The target is a DUF1797 domain-containing protein from Neobacillus, possibly just one domain of it. Its site spans an N-terminal helix, the turns that follow and the start of a strand.

Target sequence: MSLAYTQILFETMRYFNHTEIYSTFKEEDQTPILSVCFKNNQYEITYHKTQNIELYDKLESVLTIIHGL

Starting antibody Fv: VH: QVQLQESGPGLVKPSETLSLTCAVSGYPVKYLAALGWIRQPPGKGLEWIGSIYPLGHTYYNPSLKSRVTISVDTSKNQFSLKLSSVTAADTAVYYCAGFNLPRDRGFNWGQGTLVTVSS VL: QSVLTQPPSVSAAPGQKVTISCSGSSSNIGSFYVSWYQQLPGTAPKLLIYDNNKRASGIPDRFSGSKSGTSATLGITGLQTGDEADYYCGTEDSSKTYVFGGGTKLEIK

Computed backbone of the complex, before any changes:
């Protein structure tokens, strides 16, 4: 998924937050790595292996994590 | 500049399926934050039919939900509406619309196409 | 009945100003950004105002929008005969739907 599309996706999550749009990011073998959604005025990242949850206010923080994968 | 254009039959018989396509030009359809269908019966107001969001998240007007399907074909840069089991009450101008979030944050509308349901 | 309530019509003379109201609830106007659309006779709606009070590209500054509580207002100053149209408010609703007002016909007399 390109940087440009990922940015549109995350901005859409924030603007249309009532729709509960989410995305799951996966390895090439389709193994889930993490999921991203926007709720309670924050981006929520759920790591599938550990089930850890991280919360971020800024879109840029989430973009950095996604493109660091 | 995003441009949207509806196409499909202008006359549909009662009980059949209304099928419309929206061709998007000047912008990739996958980058629009929402893709919607809105209708307007002659002389009446606007009625939202449904919208599809990135990754296929789709929501419909509850009054129409059982009869409506909205889908996207990114390879053709198009999205579509199917409305089943139509009656005379479904006669309206049908608009497609795209929501371009980075710019004017609202619906950018096609020109509309009249669909008449008549036997 | 539309979810958002607008007056059916308003009228004013050329050069005057008018406001058009849009009344909703906490589930829509109270929670989400309001847009305003102009529909000239025989044409598709066109976006005038987004994010409550921002003008769309190419819209003159005599069009303005505001929101207070669960109500929104479109203002038009320096009225011209070309402003004769139907005006609709629209916004998201917490039910995951999009809702429109019933429309207001502006007559220039």
């Amino acid at each position: 998924m390109s940087l440009a599309y990922t940015q549109i996706l995350f901005e859409t999550m924030r603007y249309f937050n009532h729709t509960e749009i989410y995305s799951t990011f996966k390895e090439e073998d389709q193994t889930p790595i993490l999921s991203v959604c926007f709720k309670n005025n924050q981006y929520e990242i759920t790591y599938h292996k550990t089930q850890n949850i991280e919360l971020y206010d800024k879109l840029e923080s989430v973009l950095t994590i996604i493109h660091g994968l | 500049q995003v441009q949207l254009q509806e196409s499909g039959p202008g006359l549909v018989k009662p009980s059949e399926t209304l099928s419309l396509t929206c061709a998007v030009s000047g912008y990739p359809v996958k980058y629009l934050a929402a893709l919607g269908w809105i209708r307007q019966p002659p002389g009446k107001g606007l009625e939202w039919i449904g919208s599809i969001y990135p990754l296929g998240h789709t929501y419909y007007n509850p009054s129409l939900k059982s009869r409506v399907t909205i889908s996207v074909d990114t390879s053709k840069n198009q999205f579509s509406l199917k409305l089943s089991s139509v009656t005379a009450a479904d006669t309206a101008v049908y608009y497609c619309a795209g929501f371009n979030l980075p710019r004017d944050r609202g619906f950018n509308w096609g020109q509309g196409t009249l669909v008449t349901v008549s036997s | 009945q539309s979810v958002l309530t607008q007056p059916p019509s308003v009228s004013a003379a050329p050069g005057q100003k008018v406001t058009i109201s849009c009344s909703g609830s906490s589930s829509n106007i109270g929670s989400f950004y309001v847009s305003w659309y102009q529909q000239l006779p025989g044409t598709a709606p066109k976006l005038l105002i987004y994010d409550n009070n921002k003008r769309a590209s190419g819209i003159p500054d005599r069009f303005s929008g505001s929101k207070s509580g669960t109500s929104a207002t479109l203002g038009i100053t320096g009225l011209q005969t070309g402003d004769e149209a139907d005006y609709y408010c629209g916004t998201e609703d917490s039910s995951k739907t999009y809702v429109f007002g019933g429309g207001t016909k502006l007559e220039i007399k």

Every structure and outcome here comes from computation, not experiment. Numbering is sequential along each chain, and residues without a heavy-chain or light-chain label belong to the target. Each round modifies the incumbent, the best design so far, and is compared with it.

What happens with methionine in place of heavy-chain Leu101, which rests against Glu11, Thr12 and Tyr15? The replacement is predicted to be neutral, so leucine stays. Methionine also reaches Phe16, and heavy-chain Pro102 meets Ile8, but the added contact brings no evident gain.

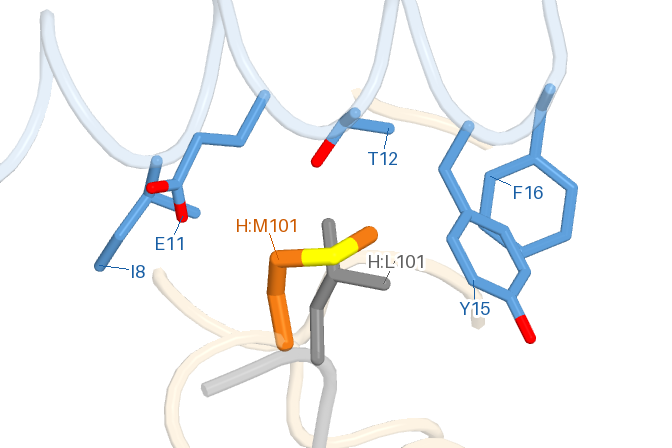
Methionine (orange) in place of heavy-chain Leu101 (gray), with target residues Ile8, Glu11, Thr12, Tyr15 and Phe16 in blue. These views use one predicted model apiece and draw its polar contacts as dashes; a bond that most other predictions lack is treated as absent in the text.

How about valine in place of heavy-chain Pro54, which touches Thr12, with aspartate in place of light-chain Glu92, which touches Phe16 and His18? The pair is predicted to be beneficial and joins the incumbent. Valine extends to the hydrophobic Leu9, while the shorter acid hydrogen-bonds to His18. Either could explain the gain.

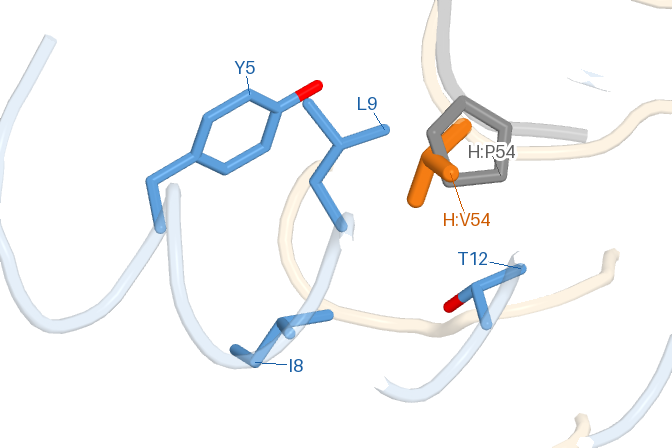
Valine in place of heavy-chain Pro54, beside Tyr5, Ile8, Leu9 and Thr12.

Heavy-chain His57 now contacts only Ile21; what does tyrosine in its place do? It is predicted to be strongly beneficial and is kept. Tyrosine lies against Ile21 and Tyr22 and hydrogen-bonds to the Tyr22 backbone, contacts histidine had in the starting design. The larger ring probably holds this loop more securely.

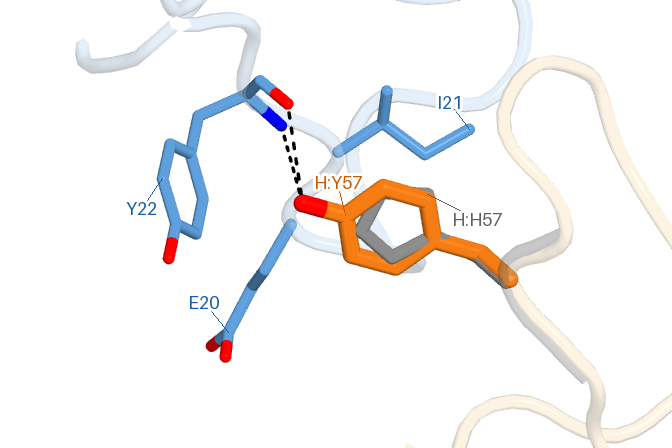
Tyrosine in place of heavy-chain His57, beside Glu20, Ile21 and Tyr22.

What of tryptophan in place of heavy-chain Phe107, which has no lasting target contact, and tyrosine in place of light-chain Phe32, which leans on His18? Together they are predicted to be beneficial, and both carry forward. Tryptophan makes no lasting contact either, tyrosine still meets His18, and light-chain Asp92 loses its hydrogen bond. These contacts do not explain the improvement.

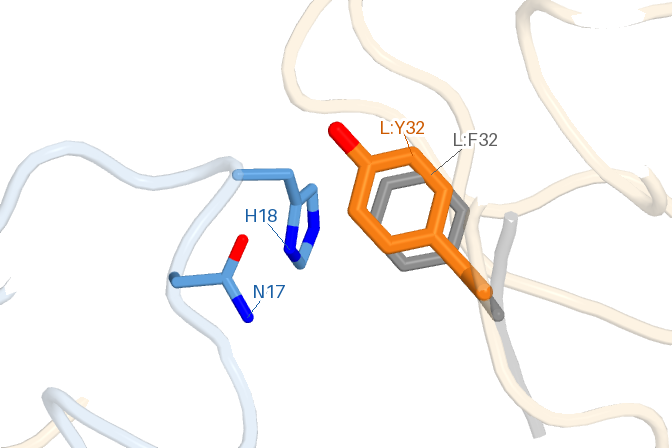
Tyrosine in place of light-chain Phe32, beside Asn17 and His18.

What follows from isoleucine in place of heavy-chain Leu101, on Glu11, Thr12 and Tyr15, plus lysine in place of light-chain Asp92, on Phe16 and His18? The combination is predicted to be strongly deleterious. Lysine gains a hydrogen bond to the Tyr15 backbone, but isoleucine loses Thr12. Hydrogen bonds from the heavy-chain Leu55 backbone to Tyr5 and from light-chain Asp51 to Tyr15 also vanish. Altered branching or reversed charge may unsettle the fit.

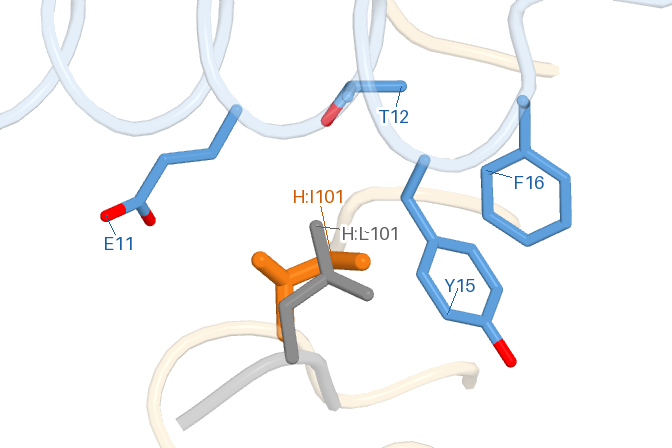
Isoleucine in place of heavy-chain Leu101, beside Glu11, Thr12, Tyr15 and Phe16.

Heavy-chain Tyr53 spans Phe16, Thr19 and Ile21, so how does leucine fare in its place? The replacement is predicted to be deleterious. Leucine keeps those partners and adds Thr12, yet light-chain Asp51 loses its bond to Tyr15. A flat ring probably fills this space better than a branched side chain.

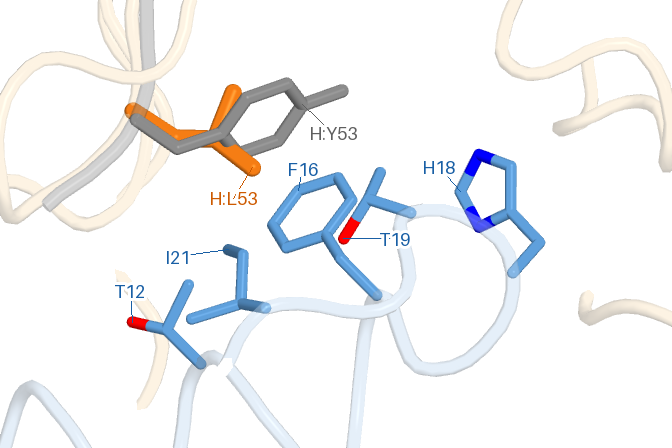
Leucine in place of heavy-chain Tyr53, beside Thr12, Phe16, His18, Thr19 and Ile21.

What about leucine in place of heavy-chain Phe99, against Tyr15 and Phe16, with aspartate in place of light-chain Tyr33, against Tyr15? This round is predicted to be deleterious. Leucine retains only Phe16, and aspartate hardly reaches Tyr15. Removing aromatic cover from Tyr15 is the likely cost, though the replacements cannot be judged separately.

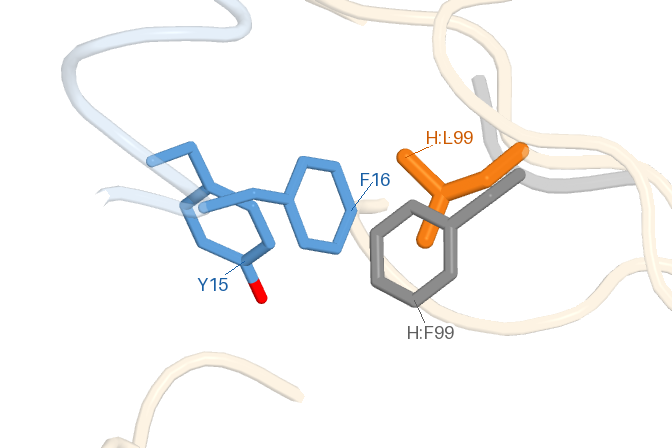
Leucine in place of heavy-chain Phe99, beside Tyr15 and Phe16.

How does the design take isoleucine in place of heavy-chain Val54, on Leu9 and Thr12, and glutamate in place of light-chain Asp92, on Phe16 and His18? The two are predicted to be deleterious together. Glutamate keeps the same partners and isoleucine adds Tyr5 and Ile8, but the heavy-chain Leu55 bond to Tyr5 disappears. Extra bulk may crowd the helix, or the longer acid may fit less well.

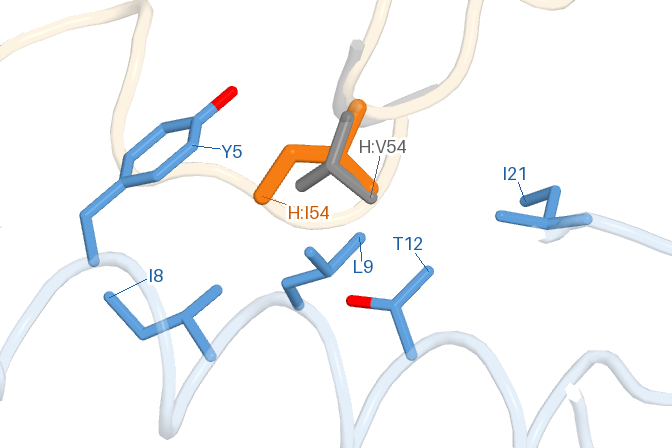
Isoleucine in place of heavy-chain Val54, beside Tyr5, Ile8, Leu9, Thr12 and Ile21.

Heavy-chain Arg105 lies along Tyr15; does histidine in its place matter? The change is predicted to be neutral, and arginine stays. Histidine preserves the contact, although light-chain Asp92 slips off Phe16. A full positive charge seems unnecessary here.

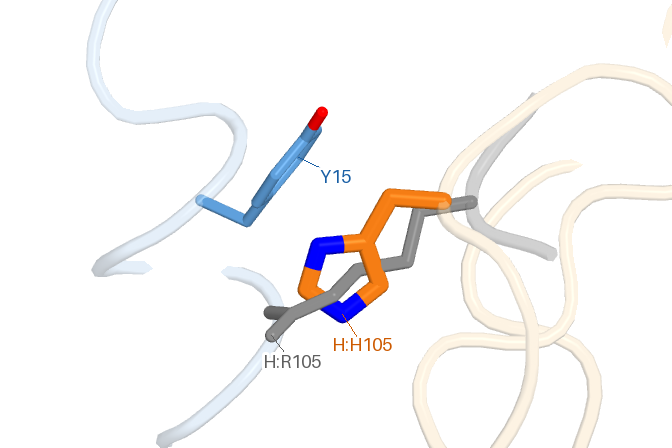
Histidine in place of heavy-chain Arg105, beside Tyr15.

What comes of tyrosine in place of heavy-chain Phe99, on Tyr15 and Phe16, with asparagine in place of light-chain Asp92, on Phe16 and His18? The result is predicted to be deleterious. The new hydroxyl bonds to Tyr15, but asparagine loses His18. Heavy-chain Tyr53 trades Thr19 and Ile21 for His18, and heavy-chain Tyr59 loses its bond to the Thr19 backbone. This rearrangement probably outweighs the new bond.

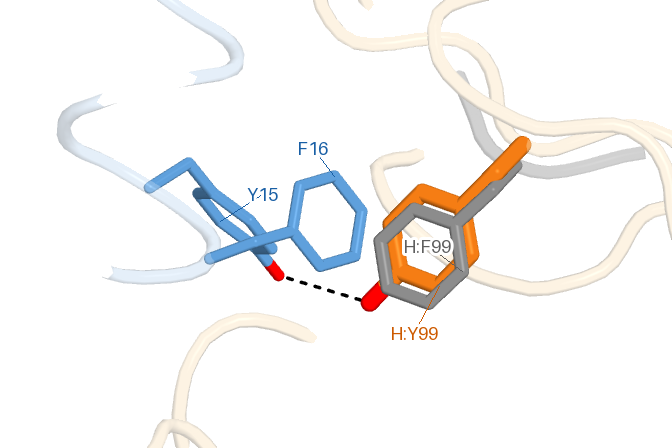
Tyrosine in place of heavy-chain Phe99, beside Tyr15 and Phe16.

And phenylalanine in place of heavy-chain Val54, on Leu9 and Thr12, with glycine in place of light-chain Asp92, on Phe16 and His18? This pairing is predicted to be strongly deleterious. Like isoleucine, phenylalanine reaches Tyr5 and Ile8 while the heavy-chain Leu55 bond to Tyr5 is lost. Glycine leaves Phe16 and only grazes His18. Crowding at one position and a gap at the other could both contribute.

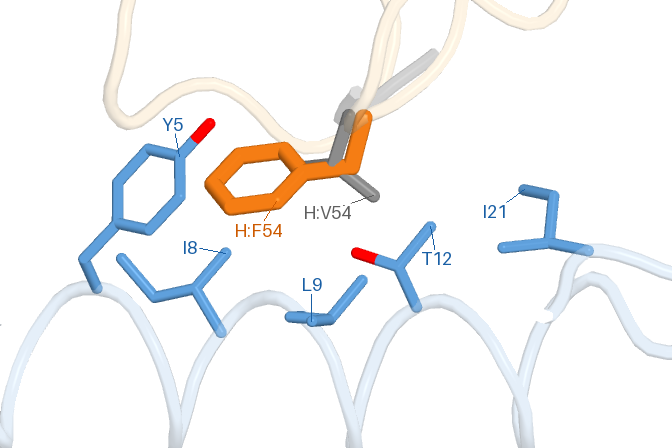
Phenylalanine in place of heavy-chain Val54, beside Tyr5, Ile8, Leu9, Thr12 and Ile21.

Heavy-chain Tyr57 touches Ile21 and bonds to the Tyr22 backbone; what if histidine goes in its place, with valine in place of heavy-chain Phe99, on Tyr15 and Phe16? The replacements are predicted to be deleterious. Histidine loses the backbone bond and valine loses Tyr15. Heavy-chain Ala33 picks up Phe16, but the smaller side chains apparently give up more than their neighbours recover.

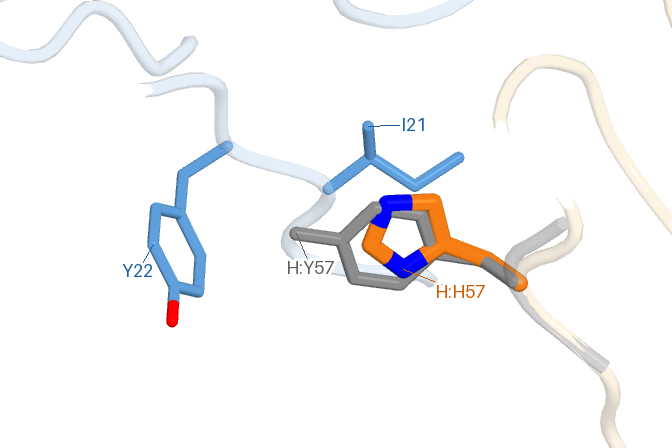
Histidine in place of heavy-chain Tyr57, beside Ile21 and Tyr22.

What does tyrosine do in place of heavy-chain Arg105, against Tyr15? It too is predicted to be neutral, leaving the incumbent unchanged. It keeps the contact and bonds to Tyr15 through its backbone, while heavy-chain Leu101 loses Thr12 and light-chain Asp92 loses Phe16. Gains and losses may cancel.

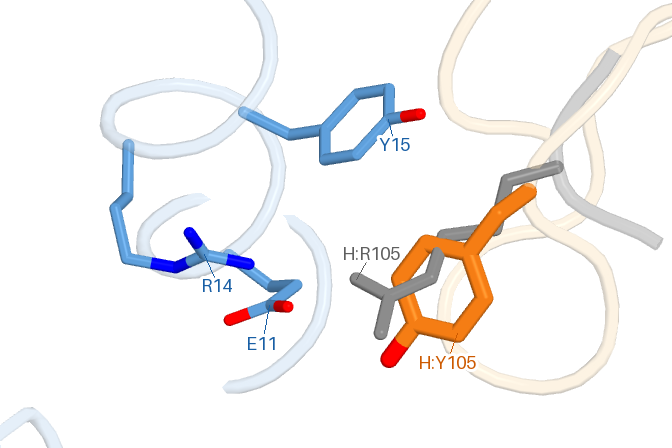
Tyrosine in place of heavy-chain Arg105, beside Glu11, Arg14 and Tyr15.

What is the effect of histidine in place of both heavy-chain Tyr57, at Ile21 and the Tyr22 backbone, and light-chain Asp92, at Phe16 and His18? It is predicted to be strongly deleterious. The light-chain histidine keeps its partners, but the Tyr22 bond goes. Given tyrosine's earlier advantage on its own, its removal probably explains much of the drop, though losing the acid may add to it.

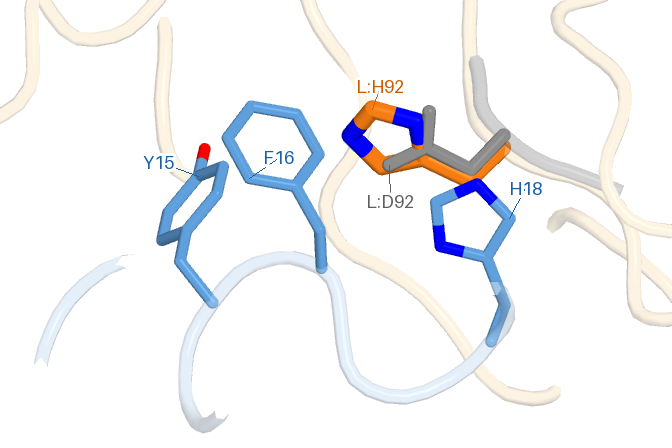
Histidine in place of light-chain Asp92, beside Tyr15, Phe16 and His18.

How about isoleucine in place of heavy-chain Tyr53, on Phe16, Thr19 and Ile21, with phenylalanine in place of heavy-chain Tyr57, at Ile21 and the Tyr22 backbone? Together they are predicted to be strongly deleterious. Isoleucine loses Thr19, and phenylalanine touches Ile21 and Tyr22 but has no hydroxyl to bond with. Hydrogen bonds to Tyr5 and Tyr15 also disappear, suggesting a wider disturbance.

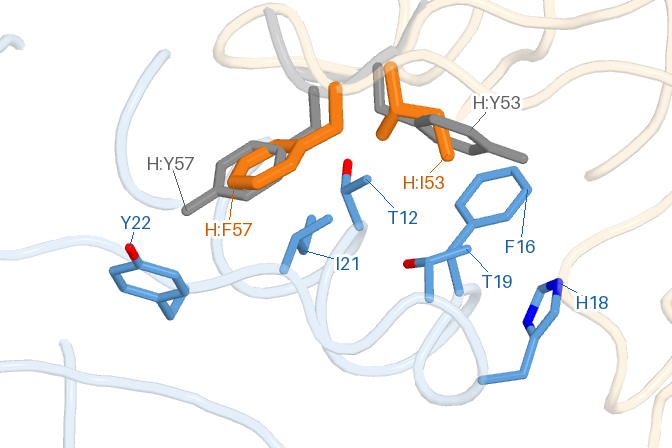
Isoleucine in place of heavy-chain Tyr53 and phenylalanine in place of heavy-chain Tyr57, beside Thr12, Phe16, His18, Thr19, Ile21 and Tyr22.

What results from methionine in place of heavy-chain Tyr57, at Ile21 and the Tyr22 backbone, with histidine in place of light-chain Asp92, at Phe16 and His18? Once more the design is changed in a way predicted to be strongly deleterious. Histidine keeps its partners, and methionine keeps Ile21 without the backbone bond. Hydrophobic contact alone seems a poor substitute for tyrosine, although histidine may share the cost.

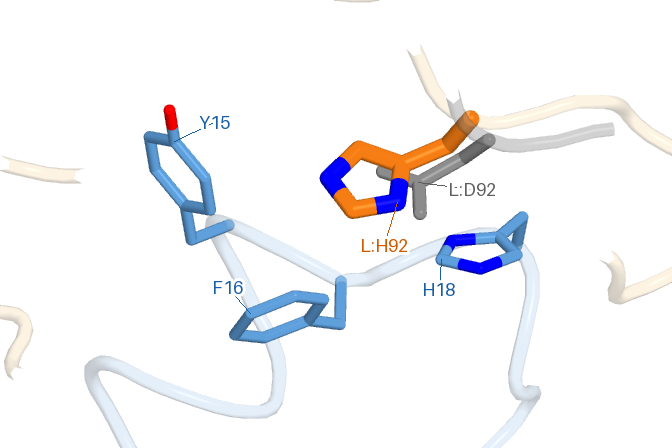
Histidine in place of light-chain Asp92, near Tyr15, Phe16 and His18.

What happens with isoleucine in place of heavy-chain Leu101, on Glu11, Thr12 and Tyr15, and tryptophan in place of light-chain Tyr32, on His18? The pair is predicted to be deleterious. Both keep their partners, with isoleucine adding Phe16 and tryptophan adding Asn17, so the contacts leave the decline unexplained.

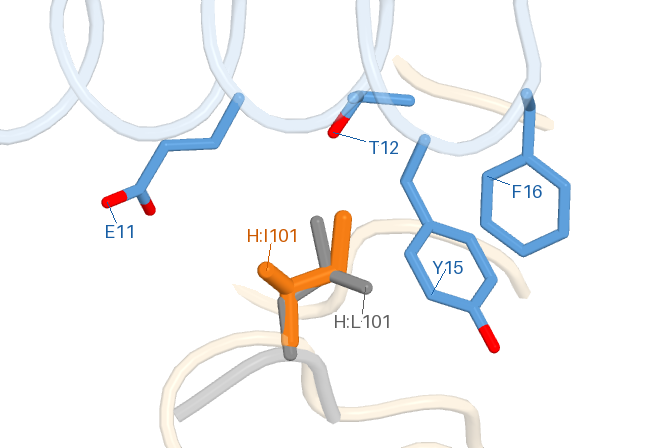
Isoleucine in place of heavy-chain Leu101, near Glu11, Thr12, Tyr15 and Phe16.

The best design is therefore the incumbent from round four, carrying heavy-chain Val54, Tyr57 and Trp107 and light-chain Tyr32 and Asp92. It is predicted to be far better than the start, with a confidently modelled interface.

Final design: VH: QVQLQESGPGLVKPSETLSLTCAVSGYPVKYLAALGWIRQPPGKGLEWIGSIYVLGYTYYNPSLKSRVTISVDTSKNQFSLKLSSVTAADTAVYYCAGFNLPRDRGWNWGQGTLVTVSS VL: QSVLTQPPSVSAAPGQKVTISCSGSSSNIGSYYVSWYQQLPGTAPKLLIYDNNKRASGIPDRFSGSKSGTSATLGITGLQTGDEADYYCGTDDSSKTYVFGGGTKLEIK

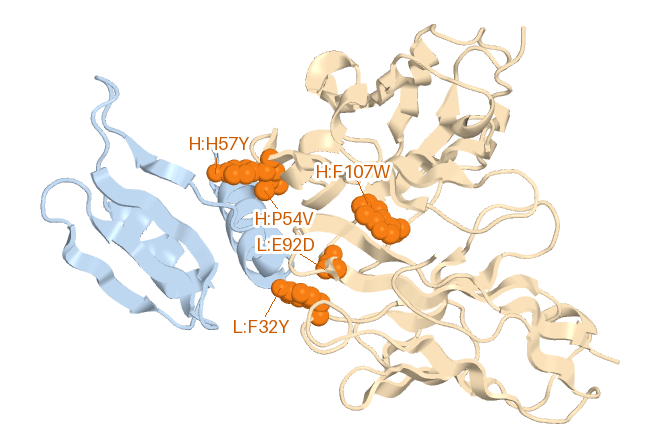
The final complex, with the target pale blue, the binder pale orange and side chains that differ from the start as orange spheres.

For this target, the predictions most clearly favor tyrosine at heavy-chain 57, whose ring covers Ile21 while it bonds to the Tyr22 backbone. They also favor heavy-chain Tyr53 across Phe16, Thr19 and Ile21. Evidence from paired replacements supports aromatic cover of Tyr15 by heavy-chain Phe99 and light-chain Tyr33, a compact valine at heavy-chain 54 against Leu9 and Thr12, and light-chain Asp92 and Tyr32 beside His18.

Heavy-chain 101 accepts leucine or methionine, and heavy-chain 105 accepts arginine, histidine or tyrosine. Polar anchors, never directly varied, complete the modelled interface: the heavy-chain Leu55 backbone to Tyr5, heavy-chain Tyr59 to the Thr19 backbone, light-chain Asp51 to Tyr15, and a salt bridge from light-chain Lys96 to Glu20.

The predictions argue against stripping out the interface's aromatic rings and, more tentatively, against enlarging heavy-chain 54, putting isoleucine at heavy-chain 101 or replacing light-chain Asp92. Extra contacts alone are no sign of a better fit here, especially when existing hydrogen bonds are lost.